Mutating an antibody Fv against a Hymenobacter DUF7674 domain-containing protein

The target was a DUF7674 domain-containing protein from Hymenobacter, possibly just one domain of it: MIPQAVNIEFSQGHINKVFVALTSTDEELRNYFSKYIHNEYDDDLSERLYYLDIAEIARFLVDKVEMEQTIFFQDLFAQIEVILSKCDSYVDELVVFGLFESIQNNCSHRATDYYYSFDKWLHPISKQKWDGLIDRWEGEDWRDKGIDS

The starting Fv, numbered sequentially along each chain, was: VH: DVQLQESGPSLVKPSQTLSLTCSVTGDSIDYDSWSWIRKFPGNRLEYMGYVLGDWVTIYNPSLKSRISITRDTSKNQYYLDLNSVTTEDTATYYCANLDNDYWGQGTLVTVSA VL: DIVLTQSPATLSVTPGNSVSLSCRASQSIRNYLHWYQQKSHESPRLLIKAASTLESGIPSRFSGSGSGTDFTLSINSVETEDFGMYFCQQDYGDIYTFGGGTKLEIK

Structure prediction before any mutation:
Amino acid sequence: MIPQAVNIEFSQGHINKVFVALTSTDEELRNYFSKYIHNEYDDDLSERLYYLDIAEIARFLVDKVEMEQTIFFQDLFAQIEVILSKCDSYVDELVVFGLFESIQNNCSHRATDYYYSFDKWLHPISKQKWDGLIDRWEGEDWRDKGIDS
Amino acid sequence: DVQLQESGPSLVKPSQTLSLTCSVTGDSIDYDSWSWIRKFPGNRLEYMGYVLGDWVTIYNPSLKSRISITRDTSKNQYYLDLNSVTTEDTATYYCANLDNDYWGQGTLVTVSA
Amino acid sequence: DIVLTQSPATLSVTPGNSVSLSCRASQSIRNYLHWYQQKSHESPRLLIKAASTLESGIPSRFSGSGSGTDFTLSINSVETEDFGMYFCQQDYGDIYTFGGGTKLEIK
Repeated sequence: MIPQAVNIEFSQGHINKVFVALTSTDEELRNYFSKYIHNEYDDDLSERLYYLDIAEIARFLVDKVEMEQTIFFQDLFAQIEVILSKCDSYVDELVVFGLFESIQNNCSHRATDYYYSFDKWLHPISKQKWDGLIDRWEGEDWRDKGIDS
Repeated sequence: DVQLQESGPSLVKPSQTLSLTCSVTGDSIDYDSWSWIRKFPGNRLEYMGYVLGDWVTIYNPSLKSRISITRDTSKNQYYLDLNSVTTEDTATYYCANLDNDYWGQGTLVTVSA
Repeated sequence: DIVLTQSPATLSVTPGNSVSLSCRASQSIRNYLHWYQQKSHESPRLLIKAASTLESGIPSRFSGSGSGTDFTLSINSVETEDFGMYFCQQDYGDIYTFGGGTKLEIK
């Protein structure tokens, strides 16, 4: 099926809409990130470092995985799928190489499994991109072989 | 039906702070960007800035030292404060949500001694 | 800031004729360029989103084209209701900007 023209809602020019959409899925995450932004930038948002900021979200999420406090992940990953379905290439790369890769790296550094444990939350676009990062490390047949982290 | 309505003084003296309120009905200001835009005599539009969520404020650099945009979700309102005004700040001020093409009617503010 | 330069500043046209309005950006903004109409004593109204996408409810005589730095709004067979100001606006950068406007007036 040939895709129709996609309405881009999440773009480089609307980058803060991405962060608000992600962090509004959970009240504790929202408050945590709001405090982080205030502490890091002292209300001057003109010189943000987006890859560092989204890595801070990743660290929060992995902490929640370790605490088994992941009920909100259903809403979070549904929202990630919405973002990926309506974004430009800049936002796509920020989500994949900023957020997903940071989650995977943080899990690895803490010896926390991630190859299969996120499957229950990953929607189709998200799963393709999530697996794509692991494919780069393991090759594309790691699921068939039952390889885990 | 979503409505945006500007309110505030129509006359401000030089060096004072211009303060405006945008009252929003029919939609929540909790997400999306909520902007202030002004039109000068001579029909030039200037994007002033926006608020998004509880921590995002983005300002036009030309106004950065003088502008503040804030919100109160309990009243579903957002606000413009522009400090140290001069006669060059005389304009029609609009509140707007550009994501949905929502605009207020605009309010003329004259800065005059 | 990304500067949008609109030309001409004023365009006089007899109803029934077709016109084109130009907007040029100071750097590439890809297709993040939008066209607004503002009639006297009204708020602006979005006509064209993303350079070429016609908004719902806007007559098909309006069309947009261009990408990168050069953009055009075209009005085929101008009607009397079309007279007013036309602005381009970009949302590629962190701060959005408007062009200086083109006034479309009856000849």

All structures and all changes in binding described here were computed, and none was checked by experiment.

The first mutant was heavy Y50S+T57P, in CDR-H2, where Y50 grazed target N16 and T57 grazed target L45. Predicted binding was far weaker than for the starting design, which remained the running best. The mutant could not be placed reliably on the target. Such faint contacts hardly explain the loss, but removing a large ring or introducing proline may have distorted the loop.

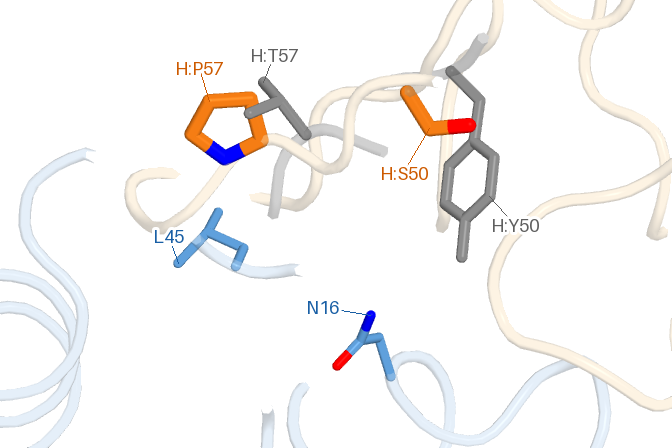
Heavy Y50S+T57P beside target N16 and L45, with old side chains gray, new ones orange and target residues blue. Throughout, dashed lines are the polar contacts of just the one model drawn; some don't hold up in repeat predictions, and the text doesn't count them.

Heavy D99H replaced the CDR-H3 aspartate that formed a salt bridge with target K17. Computed binding went down, and the mutant was dropped. Its pose was uncertain, but a mostly neutral histidine would be a poor substitute for a carboxylate facing lysine.

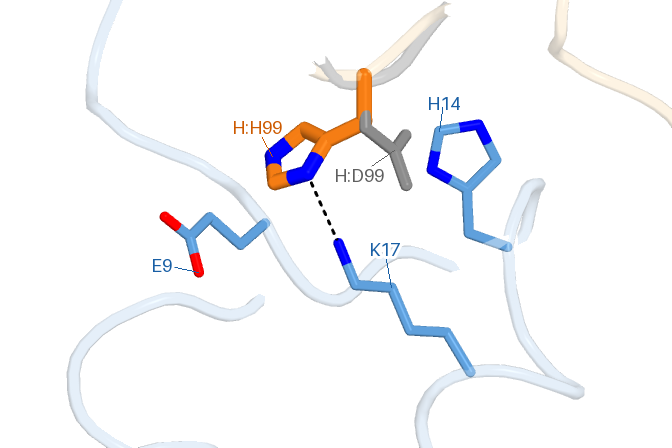
Heavy D99H with target E9, H14 and K17.

Light Y32F removed the hydroxyl from a CDR-L1 tyrosine that rested on target S11 and hydrogen-bonded to target D88. Predicted binding was essentially unchanged, so tyrosine stayed. Phenylalanine still lay against S11, while the hydrogen bond disappeared, as did a separate salt bridge between heavy framework K64 and target D44. Neither seemed essential.

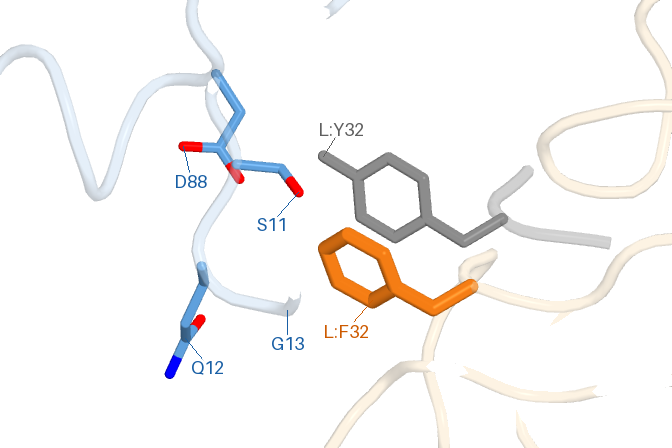
Light Y32F with target S11, Q12, G13 and D88.

Heavy L52R was paired with light Y96V. The CDR-H2 leucine lay across target N16, K17 and V20 on a helix, and the CDR-L3 tyrosine pressed against target H14, hydrogen-bonding to it and to the G13 backbone. The pair was far inferior by the score and was discarded. No dependable pose emerged. Arginine would bring positive charge near K17, and valine cannot make side-chain hydrogen bonds, so either could be responsible.

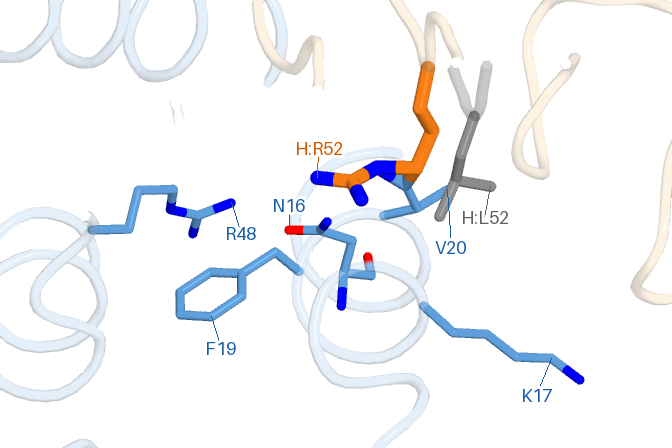
Heavy L52R with target N16, K17, F19, V20 and R48.

Light D91K+D94G removed two CDR-L3 aspartates. D91 leaned on target H14 and hydrogen-bonded to it, whereas D94 only brushed target Q12 and Y50. Predicted binding was greatly reduced, and neither mutation was kept. The binding geometry was unresolved. Turning the histidine's acidic partner into lysine was a plausible cause, though glycine may also have loosened the loop.

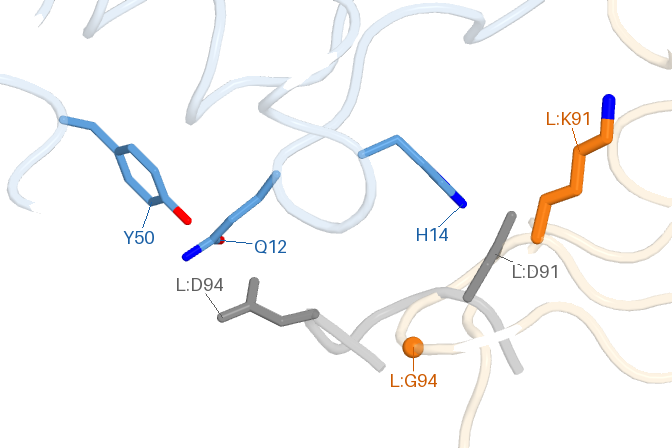
Light D91K+D94G with target Q12, H14 and Y50.

Heavy L52S+D99Q altered both the leucine covering target N16, K17 and V20 and the aspartate paired with K17. Computed binding went down sharply, leaving the starting design in place. With no trustworthy pose, the likely reading was that serine offered too little nonpolar surface and glutamine no charge, in unknown proportions.

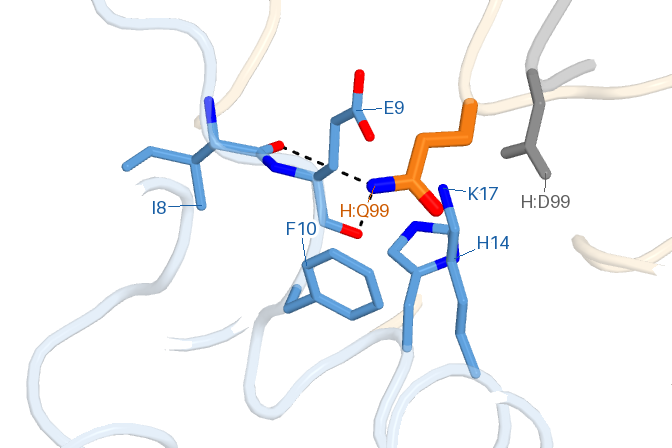
Heavy D99Q with target I8, E9, F10, H14 and K17.

Heavy W55L changed the CDR-H2 tryptophan nestled among target F19, V20, F33, S34 and I37 in helices and L45 and R48 in a loop. Predicted binding was much weaker, so tryptophan was retained. The mutant found no convincing position on the target. Leucine is hydrophobic too, which suggested that this largely nonpolar pocket needed the size and flat shape of an indole.

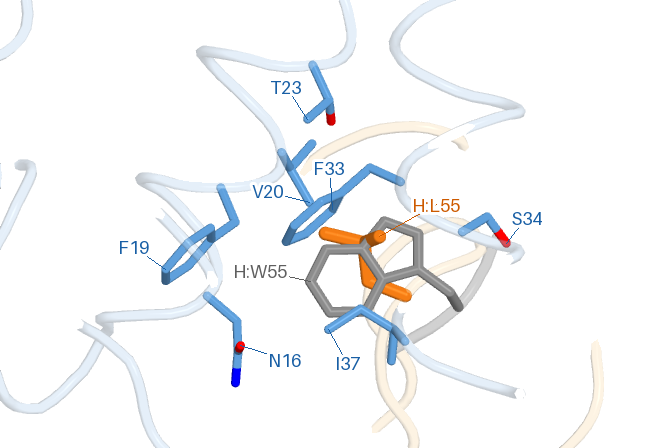
Heavy W55L with target N16, F19, V20, T23, F33, S34 and I37.

Next door, heavy V56L enlarged a valine that sat against target N16 and L45. It was inferior by the score and was set aside. The pose was again doubtful; a longer side chain may have crowded the site, or the loop may have depended on valine's shape.

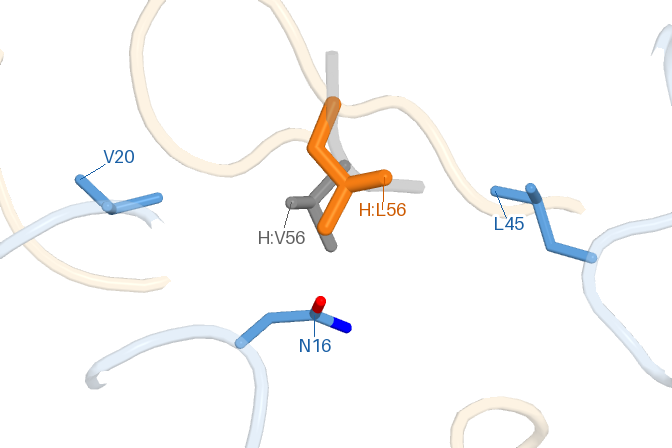
Heavy V56L with target N16, V20 and L45.

Heavy W55H with light Y96L replaced the tryptophan in the pocket and the tyrosine bonded to target G13 and H14. Predicted binding was severely reduced, and both were rejected. The complex could not be modelled with confidence. Histidine is probably too small and polar for the pocket, and leucine lacks tyrosine's hydroxyl, but their effects could not be separated.

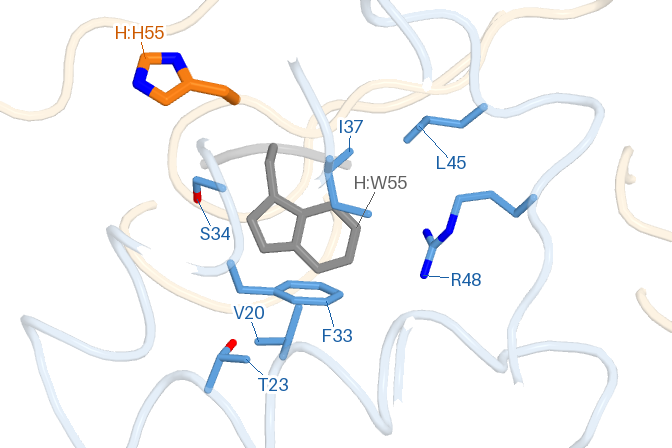
Heavy W55H with target V20, T23, F33, S34, I37, L45 and R48.

Light Y92F took the hydroxyl off a CDR-L3 tyrosine that only skimmed target Q12 and G13. Computed binding went up, and this mutant became the running best. Phenylalanine now packed against Q12. Perhaps, with no hydroxyl to keep solvated, the ring could settle closer to this target loop.

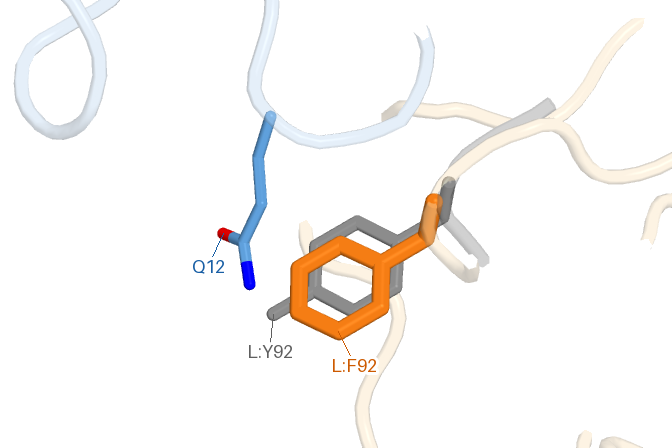
Light Y92F with target Q12.

On that background, light Y32N replaced the tyrosine lying against target S11 and D88 and hydrogen-bonded to D88. Predicted binding was weaker than for the running best, so the mutation was dropped. Asparagine hardly reached target S11 and H14. Light F92 lost its packing on Q12 and light Y96 its bond to G13, although heavy W55 gained contact with target N16. Since phenylalanine had been tolerated, the ring probably mattered more than the hydroxyl, perhaps by bracing neighbouring contacts.

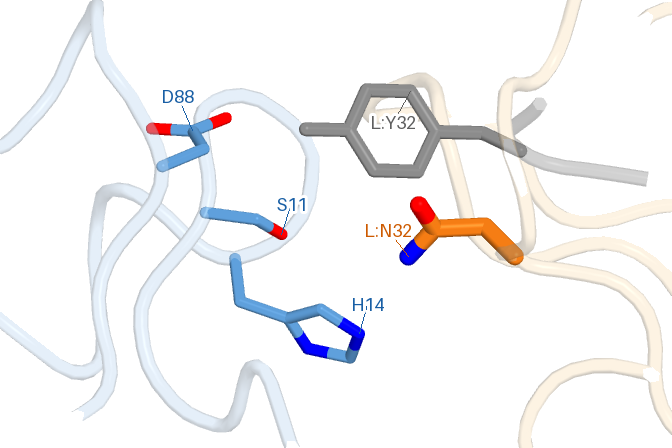
Light Y32N with target S11, H14 and D88.

Light Y32L+Y96H changed that same tyrosine and the one engaging target G13 and H14. The pair was inferior by the score and was not carried forward. Leucine made only glancing contact with S11 and D88, while histidine kept the G13 backbone bond but lost H14. Elsewhere, light R30 gained a salt bridge to target D88, heavy W55 met target N16, and heavy R71 came close to the like-charged target R30. Either shorter side chain could have loosened the hold on the target loop.

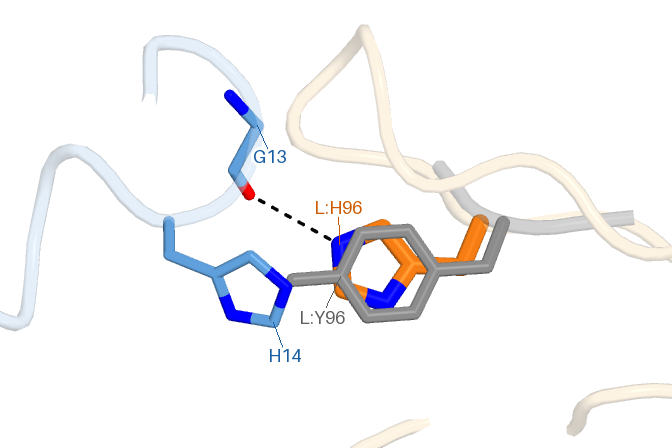
Light Y96H with target G13 and H14.

Heavy Y31N was combined with light R30S, both in CDR1 loops. The tyrosine had no consistent target contact, and the arginine, salt-bridged to target D88 in the starting design, now merely brushed Q12, D88 and S89. Predicted binding was improved, making this the running best. Neither new residue touched the target steadily, so the contacts did not explain the gain, and neither mutation could be credited alone.

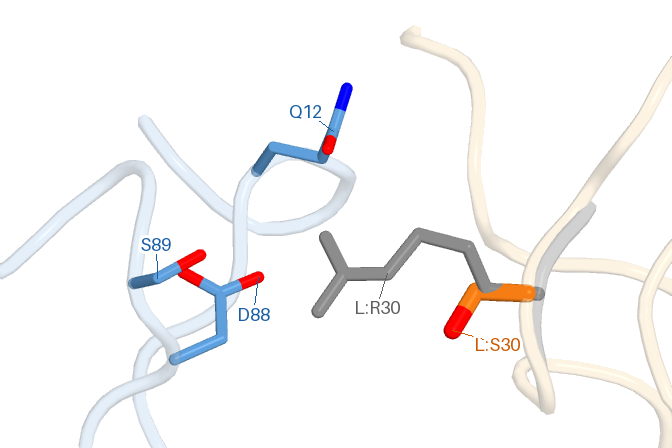
Light R30S with target Q12, D88 and S89.

Heavy D54E+V56T flanked the pocket tryptophan. D54 formed a salt bridge with target R30, and V56 rested on target N16. Computed binding went down steeply, and the running best stood. Glutamate kept the salt bridge and threonine the N16 contact, but heavy W55 lost its packing on target L45. The longer acid or the more polar neighbour may have shifted the tryptophan.

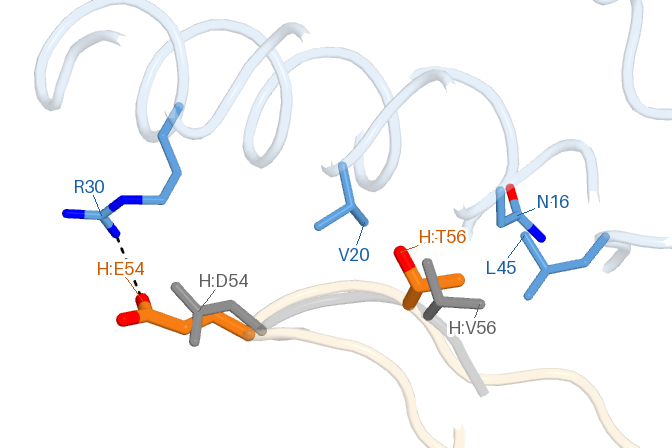
Heavy D54E+V56T with target N16, V20, R30 and L45.

Light D94P replaced an aspartate that by now hydrogen-bonded to target Y50. Predicted binding was about the same, and aspartate was kept. Proline gave up that bond, but both it and light I95 packed against target S46, possibly an even trade.

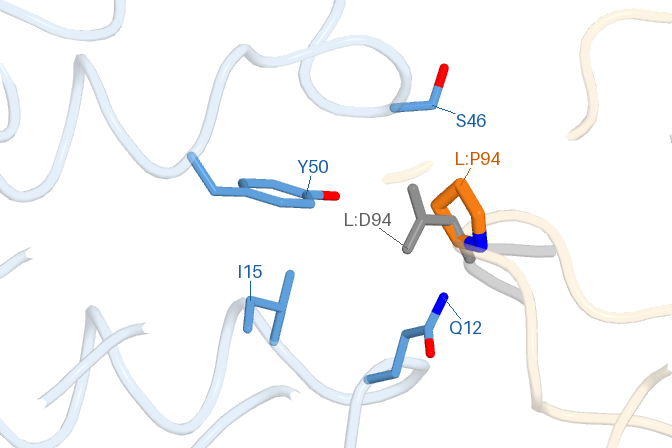
Light D94P with target Q12, I15, S46 and Y50.

The overall best carried heavy Y31N and light R30S+Y92F. Its predicted binding was far stronger than at the start, with an interface modelled at moderate confidence: VH: DVQLQESGPSLVKPSQTLSLTCSVTGDSIDNDSWSWIRKFPGNRLEYMGYVLGDWVTIYNPSLKSRISITRDTSKNQYYLDLNSVTTEDTATYYCANLDNDYWGQGTLVTVSA VL: DIVLTQSPATLSVTPGNSVSLSCRASQSISNYLHWYQQKSHESPRLLIKAASTLESGIPSRFSGSGSGTDFTLSINSVETEDFGMYFCQQDFGDIYTFGGGTKLEIK

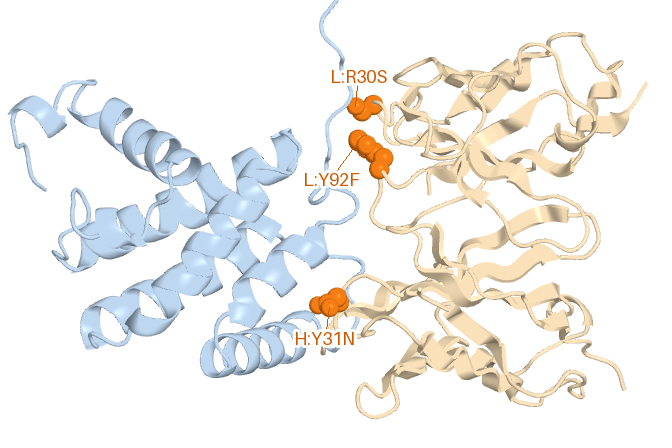
The whole final complex, target pale blue and binder pale orange, with side chains that differ from the start as orange spheres.

For this target, the predictions favored tryptophan at heavy 55 to fill the pocket around target F19, V20, F33 and I37, with valine rather than leucine at heavy 56. The best design also kept leucine at heavy 52 over target V20 and aspartate at heavy 54 facing target R30, though both were tested only in pairs. Heavy 99 appeared to need an acid opposite target K17.

Along the target loop from S11 to H14, the predictions favored an aromatic ring at light 32 and phenylalanine at light 92. Light D91 and Y96 supplied hydrogen bonds to H14, and every pair that changed either fared worse. Light 94 tolerated proline, and light 30 did not need arginine. The changes to avoid were shrinking the pocket tryptophan or light Y32, removing the charge facing K17, and probably disturbing the shape of CDR-H2.